Designing a minibinder against 6,7-dimethyl-8-ribityllumazine synthase

The target is 6,7-dimethyl-8-ribityllumazine synthase from Bacteria candidate phyla.

Target sequence: MQENVVRGEFKPFNASTYKVGIVVAQFNRDITEAMLKSAVEKASEYQLPEKKLNIYTVPGSIEIPSILQALAKTKEYDCLVAIGCVIRGDTVHFDYVNKLVSEGTQGVSLGHNIPIGFSVLMCESKEQASARVSVGADALVAALESVKVIKEIDARHG

Starting binder: GLTEEEKEEFEEAFEEFLEIAEEIDEEGQRMIEEEGVDPNEARWYAWVAKKKLFNRMIRPFLN

The two are predicted to dock like this:
């Protein structure tokens, strides 16, 4: 558990002006809703209350990159967050589903120069996934911190 | 749960899917190298094509 440890870790900053979109898969909904809750709670530490977050739902994780693409094309967002849960045994060839989701998300991020926090859990069981729902918060932090760094680069070079 | 017959049909479908997916990736690369298509656009096109193919050929065995 990393709580109460700030050595070499991120401290919340005021991100109230950041435009954040979140895409959440409904498959394994009890888990993905807990992941979303983790992200929303973390966002409030960055002065981003839930009502400032633009949250979209999709049926399953494989649908996430298409919606991320649509959001990125609007150019209205500073960063995006992907939330999903894929459990081995629910899908044959679990690894290929994971490949499609990961590659699609990376393609959107690099193709539009937009940070995307990635929290699509890829686990052997629901029990493993339920124990790791805090990855939603980690993905939100990664997205916000990446925006901060990009803005610093732009200010220095722009 | 798939029956043994359904498992065999799935494995054949998945092998065919992988061959076609590779052809889709090769076409994307050809678009970049020979037609000058923007690499990000070509990779997205290939991704969409592979997702549609997966949904057509593979997803039916998962439900």
């Amino acid at each position: 558990m990393q709580e109460n440890v700030v050595r070499g870790e991120f401290k919340p900053f005021n991100a109230s002006t950041y435009k954040v979109g979140i895409v959440v898969a409904q498959f394994n909904r009890d888990i993905t809703e807990a992941m979303l809750k983790s992200a929303v709670e973390k966002a409030s530490e960055y002065q981003l209350p839930e009502k400032k977050l633009n949250i979209y739902t999709v049926p399953g994780s494989i649908e996430i990159p298409s919606i991320l693409q649509a959001l990125a094309k609007t150019k209205e967002y500073d960063c995006l967050v992907a939330i999903g849960c894929v459990i081995r045994g629910d899908t044959v060839h679990f690894d290929y589903v994971n490949k499609l989701v990961s590659e699609g998300t990376q393609g959107v991020s690099l193709g539009h120069n937009i940070p995307i926090g990635f929290s699509v859990l890829m686990c052997e069981s629901k029990e493993q996934a339920s124990a790791r729902v805090s990855v939603g918060a980690d993905a939100l932090v990664a997205a916000l911190e990446s925006v901060k760094v990009i803005k610093e680069i732009d200010a220095r070079h722009g | 749960g798939l029956t043994e017959e359904e498992k065999e049909e799935f494995e054949e479908a998945f092998e065919e899917f992988l061959e076609i997916a590779e052809e889709i990736d090769e076409e994307g690369q050809r678009m970049i190298e020979e037609e000058g298509v923007d690499p990000n656009e070509a990779r997205w096109y290939a991704w969409v094509a592979k997702k549609k193919l997966f949904n057509r050929m593979i997803r039916p065995f998962l439900n």

All structures and binding effects described here are computed predictions, and none has been measured.

1. W47A+K51N is predicted to impair binding severely, and the starting design remains the running best. Binder W47 lies against target P65, L100 and G104 and hydrogen-bonds to the L100 backbone, while binder K51 touches target I62. The variant has no reliable placement on the target. Alanine can supply neither the indole's broad face nor its NH donor, a likely cause, although K51N may contribute.

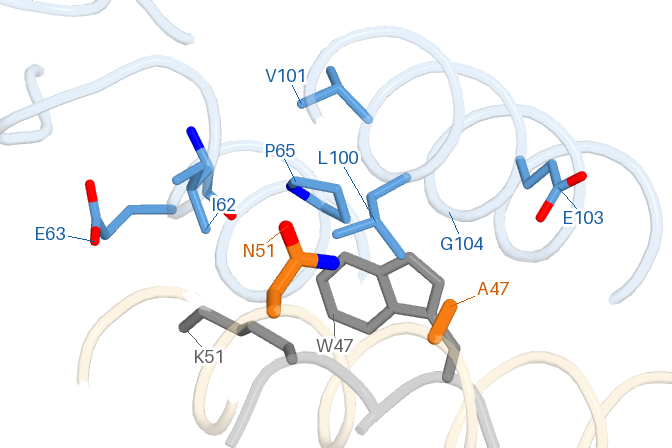
W47A+K51N near target I62, P65, L100 and G104, with old side chains in gray, new ones in orange and target residues in blue. Only one of the repeated predictions is pictured each time, with dashes for its possible hydrogen bonds; some don't hold up in repeat predictions, and the text doesn't count them.

2. The calculation favors N40H+F54W, which becomes the running best. Both edits sit in the binder's second helix. H40 keeps the asparagine's contact with target G111 and adds L110, while W54 covers the same target patch as phenylalanine: I62, Y96, V97 and L100. A larger ring plausibly buries more of that hydrophobic surface, but either edit could account for the gain.

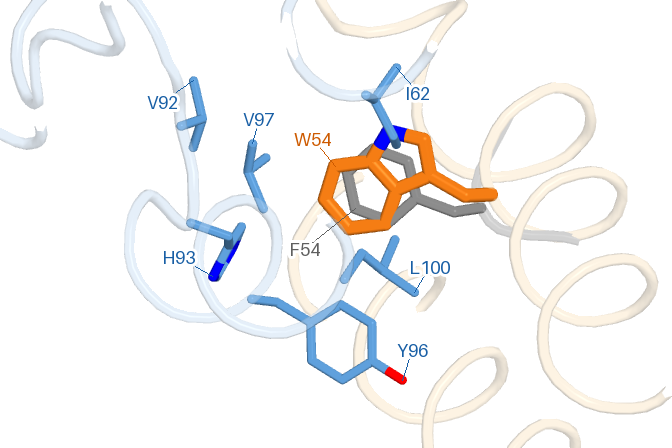
F54W among target I62, Y96, V97 and L100.

3. W44M is predicted to impair binding and is dropped. In the second helix, W44 spans target P65, S66, Q69 and V108. Methionine keeps V108 and picks up G107 but leaves the rest, and binder F10 loses target V92. A thin, flexible chain seems unable to bridge the two target helices as the indole does.

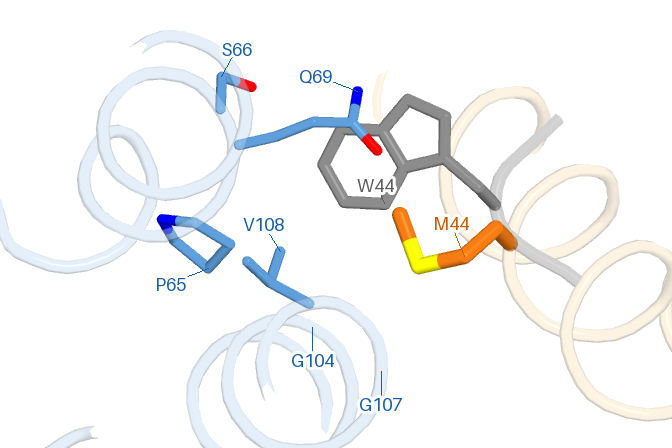
W44M beside target P65, S66, Q69, G107 and V108.

4. F14T leaves predicted binding about the same, so the running best stands. F14, in the first helix, touches target H93 and Y96. Threonine gives up Y96 but stays against H93 and hydrogen-bonds to it. Elsewhere, binder I58 gains H93 and binder F10 loses V92. These exchanges may roughly cancel.

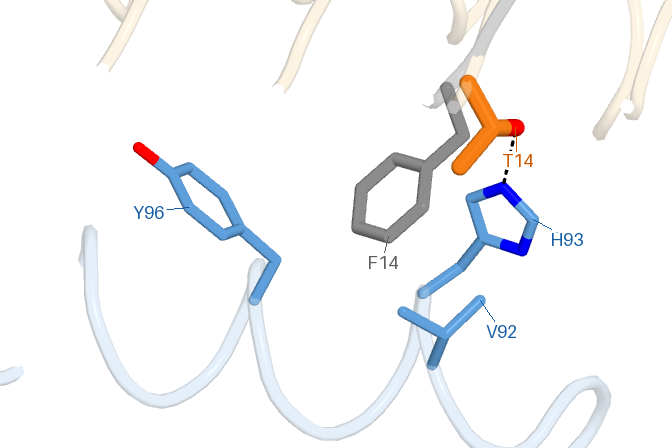
F14T next to target H93 and Y96.

5. With E11D, the calculation sees essentially no change, and the edit is not kept. E11, in the first helix, hydrogen-bonds to target H93, whereas the shorter aspartate makes no lasting contact. That bond appears to be worth little, as is common when water competes for both partners.

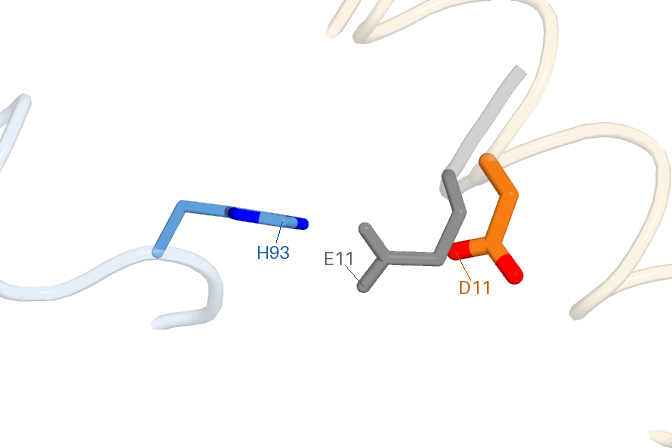
E11D near target H93.

6. F14M+W47M is strongly disfavored by the calculation and is discarded. The variant cannot be placed with confidence. Methionine is hydrophobic, but it offers no flat ring at either site and cannot donate W47's hydrogen bond to the target backbone. Since position 14 tolerates threonine, W47M is the likelier culprit, though it is not tested alone.

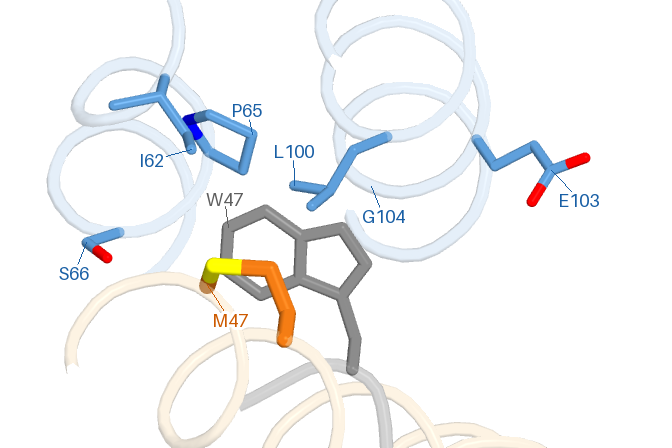
W47M facing target P65, L100 and G104.

7. F14L+W44F is predicted to impair binding sharply, leaving the running best in place. No dependable bound structure emerges. Leucine removes the ring beside target H93 and Y96, and phenylalanine shrinks the one spanning target P65 to V108. Trimming both ends of the interface together may be too much, even with hydrophobic replacements.

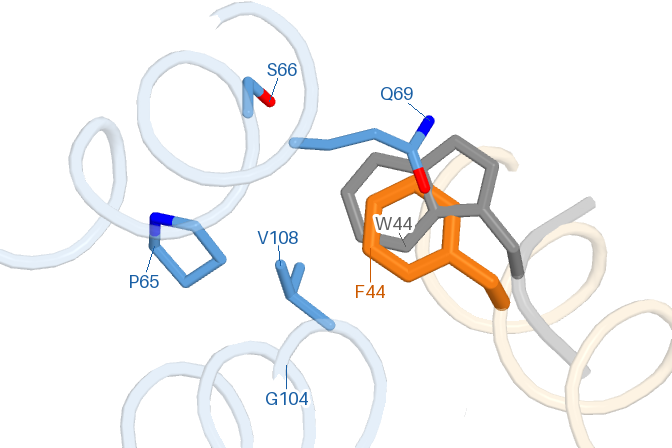
W44F beside target P65, S66, Q69 and V108.

8. The calculation strongly disfavors F17K+K50L, and neither edit is kept. F17, in the first helix, rests against target Y96, while K50, in the second, only grazes target Y96, L100 and E103. The variant's placement is uncertain. Putting a charge where an aromatic ring sat could disturb the contact with Y96 or the binder's own core, but the two effects cannot be separated from those of K50L.

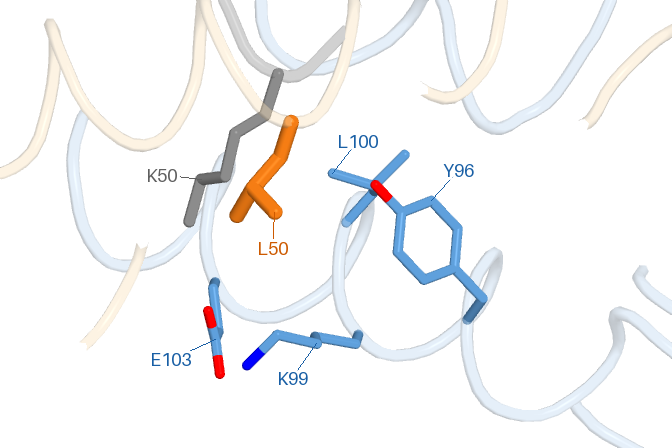
K50L near target Y96, L100 and E103.

9. W44L is predicted to impair binding and is set aside. Like methionine, leucine reaches target G107 and V108 but leaves P65, S66 and Q69. Binder W47 gains target E103 and binder K51 forms a salt bridge with target E63, but binder K50 comes close to the like-charged target K99. Again, hydrophobicity without the indole's reach looks insufficient.

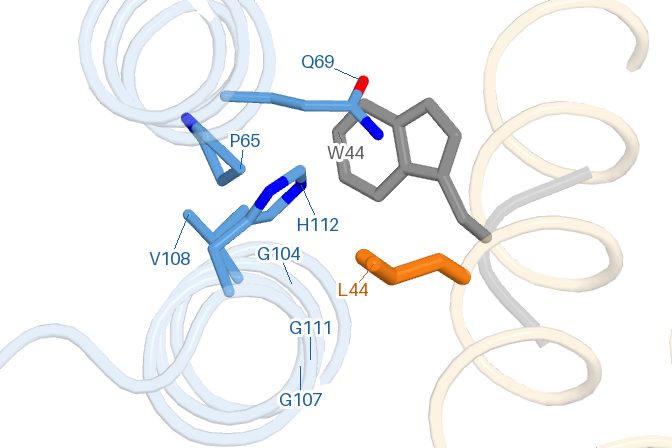
W44L beside target P65, Q69, G107 and V108.

10. For F14N+R59Y, the calculation predicts a large loss of binding, so the running best holds. N14 hydrogen-bonds to target H93 and leaves Y96, much as threonine does. At the end of the second helix, tyrosine gives up R59's salt bridge with target E63 and finds no steady partner. Binder H40 also trades target L110 for a hydrogen bond to the G107 backbone. Given the neutral F14T result, suspicion falls mainly on the lost salt bridge.

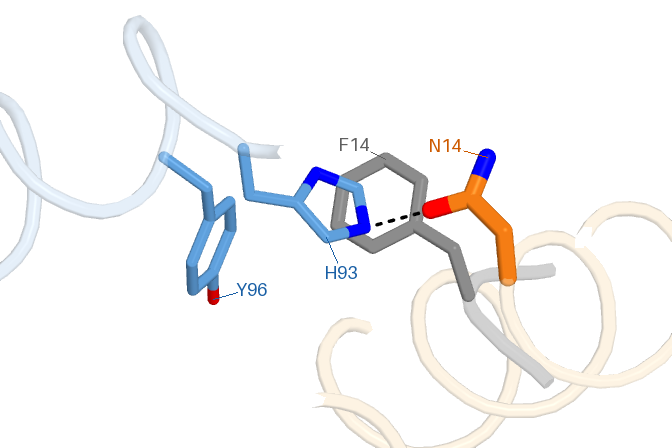
F14N next to target H93 and Y96.

11. W47H+K50F is heavily disfavored by the calculation and is not carried forward. The model finds no convincing bound arrangement. Histidine has a ring and an NH, but is probably too short and polar to replace tryptophan against target P65, L100 and G104. Phenylalanine at 50 adds bulk and removes a charge close by, which may also matter.

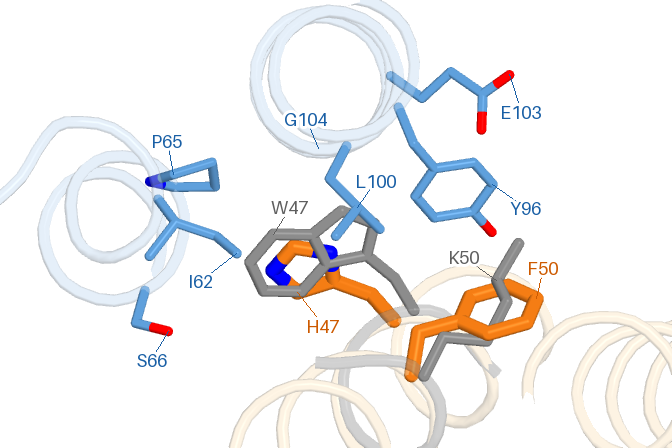
W47H+K50F, laid onto the earlier design's pose, near target P65, Y96, L100, E103 and G104.

12. K50Y+R59Q is predicted to impair binding greatly and is dropped. This variant also lacks a trustworthy placement. Neutral glutamine cannot form R59's salt bridge with target E63, which fits the explanation in trial 10. K50's faint contacts reveal little about its role, but both edits remove positive charge near the acidic target residues E63 and E103.

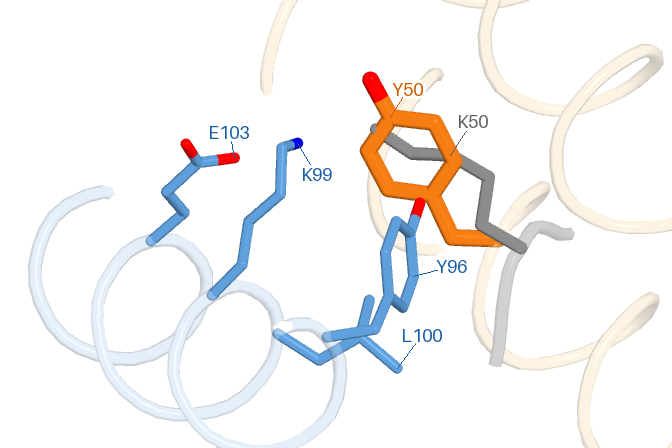
K50Y near target Y96, K99, L100 and E103.

13. W44Q+L62V is strongly disfavored by the calculation, and the running best is unchanged. Q44 hydrogen-bonds to target Q69 but abandons P65, S66 and V108, and binder K50 approaches the like-charged target K99. In the binder's terminal loop, V62 touches target V92 just as leucine does. The loss probably comes mostly from exchanging a broad contact at 44 for a polar link.

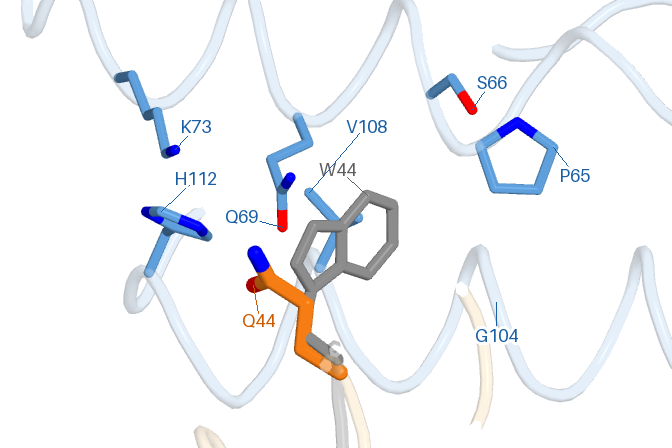
W44Q beside target P65, S66, Q69 and V108.

14. F14Y+F17V is predicted to impair binding substantially, and both edits are discarded. Both original rings touch target Y96, and the variant has no well-defined bound position. Valine is shorter than phenylalanine and less suited to a helix, so it could weaken that contact or the fold. The added hydroxyl at 14 cannot be ruled out.

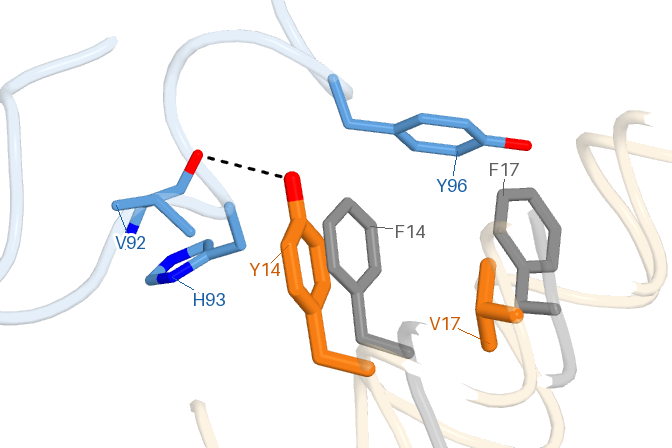
F14Y+F17V near target V92, H93 and Y96.

15. The calculation disfavors F14L+L62Y, so it is not kept. L14 retains target H93 but loses Y96, without the hydrogen bond that threonine offers in return. Binder Y62 still touches only target V92, so its extra bulk finds no new partner. Either edit could be responsible.

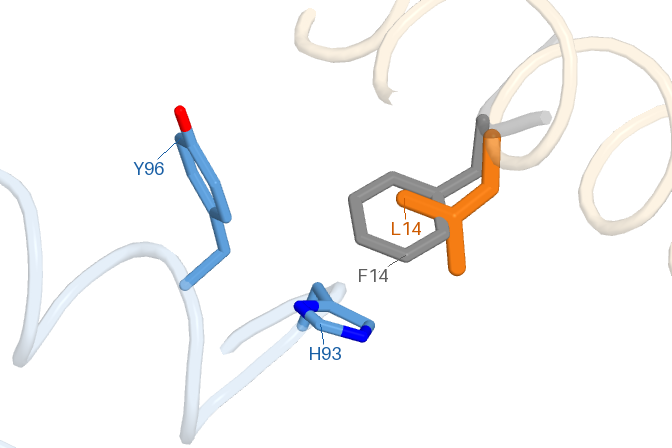
F14L next to target H93 and Y96.

16. F10M+K51Y is predicted to improve binding and becomes the running best. K51 only brushes target I62, E63 and S66, whereas tyrosine settles against I62 and E63 and hydrogen-bonds to E63. A ring tipped with a hydroxyl suits a hydrophobic residue beside an acid. In the first helix, M10 keeps target V92 but loses H93. The contacts point to Y51, though neither edit is isolated.

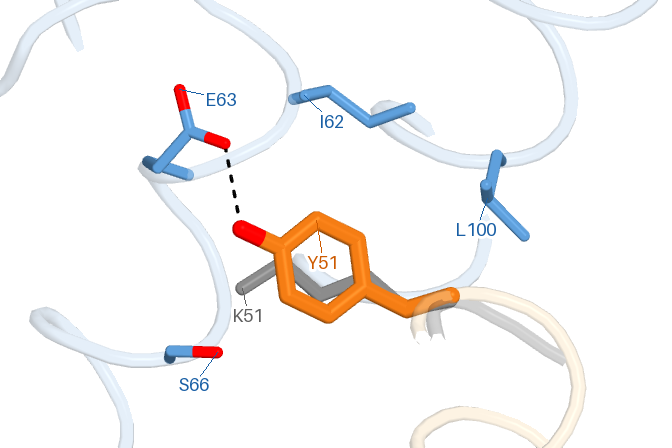
K51Y beside target I62, E63 and S66.

17. L62D is favored by the calculation and is carried into the running best. Binder L62 simply touches target V92. Aspartate instead lies against target T91 and hydrogen-bonds to it and to the V92 backbone. Contacts also appear between binder M10 and target H93, binder W54 and target L100, and binder F61 and target V92. The carboxylate seems to fasten the binder's tail to this target loop, helping the rest sit closer.

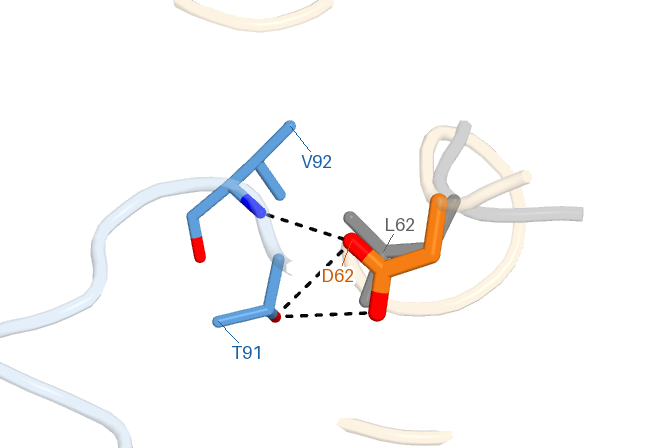
Binder L62D beside target T91 and V92.

18. M10R+W44Y is predicted to impair binding, and the running best stays. Arginine loses target V92 and hardly reaches H93, while tyrosine keeps only Q69 from W44's target contacts. Binder W54 also loses target L100, binder F61 loses target V92, and binder D62 loses its hydrogen bond to target T91. Both edits reduce nonpolar contact, so both may contribute.

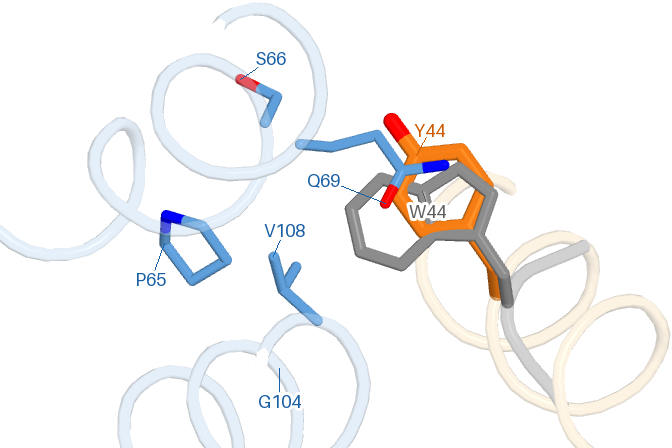
W44Y beside target P65, S66, Q69 and V108.

19. E11V+D62M is disfavored by the calculation and is dropped. V11 loses the hydrogen bond to target H93, and binder M62 replaces aspartate's hydrogen bonds with a simple contact to target V92. Binder W54 gains target H93 but loses L100, while binder Y51 and F61 loosen against target E63 and V92, respectively. Since E11D costs little, D62M is the likelier cause.

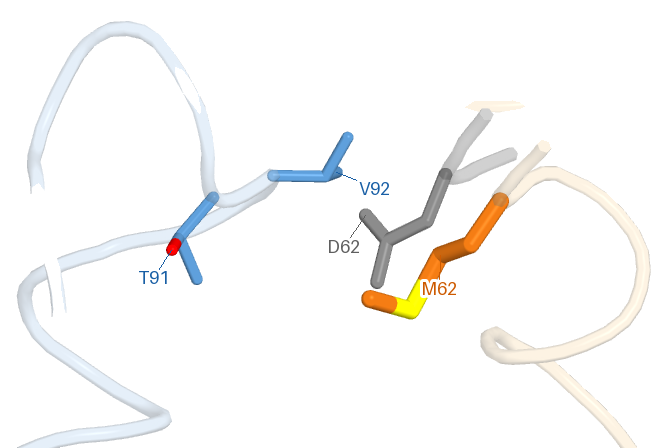
Binder D62M beside target T91 and V92.

The best design overall comes from trial 17. It carries F10M+N40H+K51Y+F54W+L62D, has a confidently modelled interface, and is predicted to bind far better than the start.

Final binder: GLTEEEKEEMEEAFEEFLEIAEEIDEEGQRMIEEEGVDPHEARWYAWVAKYKLWNRMIRPFDN

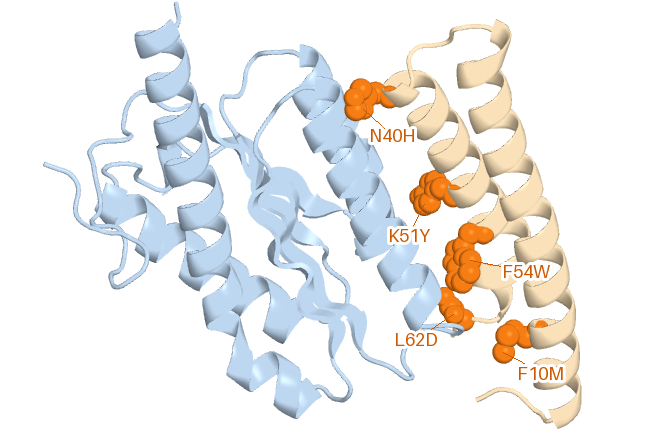
The final complex, with the target in pale blue, the binder in pale orange and side chains that differ from the start as orange spheres.

Against this target, the predictions favor a row of large aromatics along the binder's second helix. W44 spans target P65, S66, Q69 and V108, and has the clearest support, since single replacements are disfavored. W47 covers target P65 and G104 and hydrogen-bonds to the L100 backbone, while W54 covers target I62, Y96, V97 and L100. Binder H40 extends the interface to target L110 and G111. In the first helix, the predictions favor keeping hydrophobic M10 near target V92 and F17 against target Y96. Position 14 accepts phenylalanine or threonine, and E11's hydrogen bond appears dispensable.

The favored polar groups have specific partners: binder Y51 and R59 at target E63, and binder D62 at target T91 and the V92 backbone. The predictions argue against smaller side chains at binder 44 or 47, a hydrophobic residue at binder 62, and replacing F17, K50 or R59, although the evidence for 17, 47, 50 and 59 comes only from paired edits.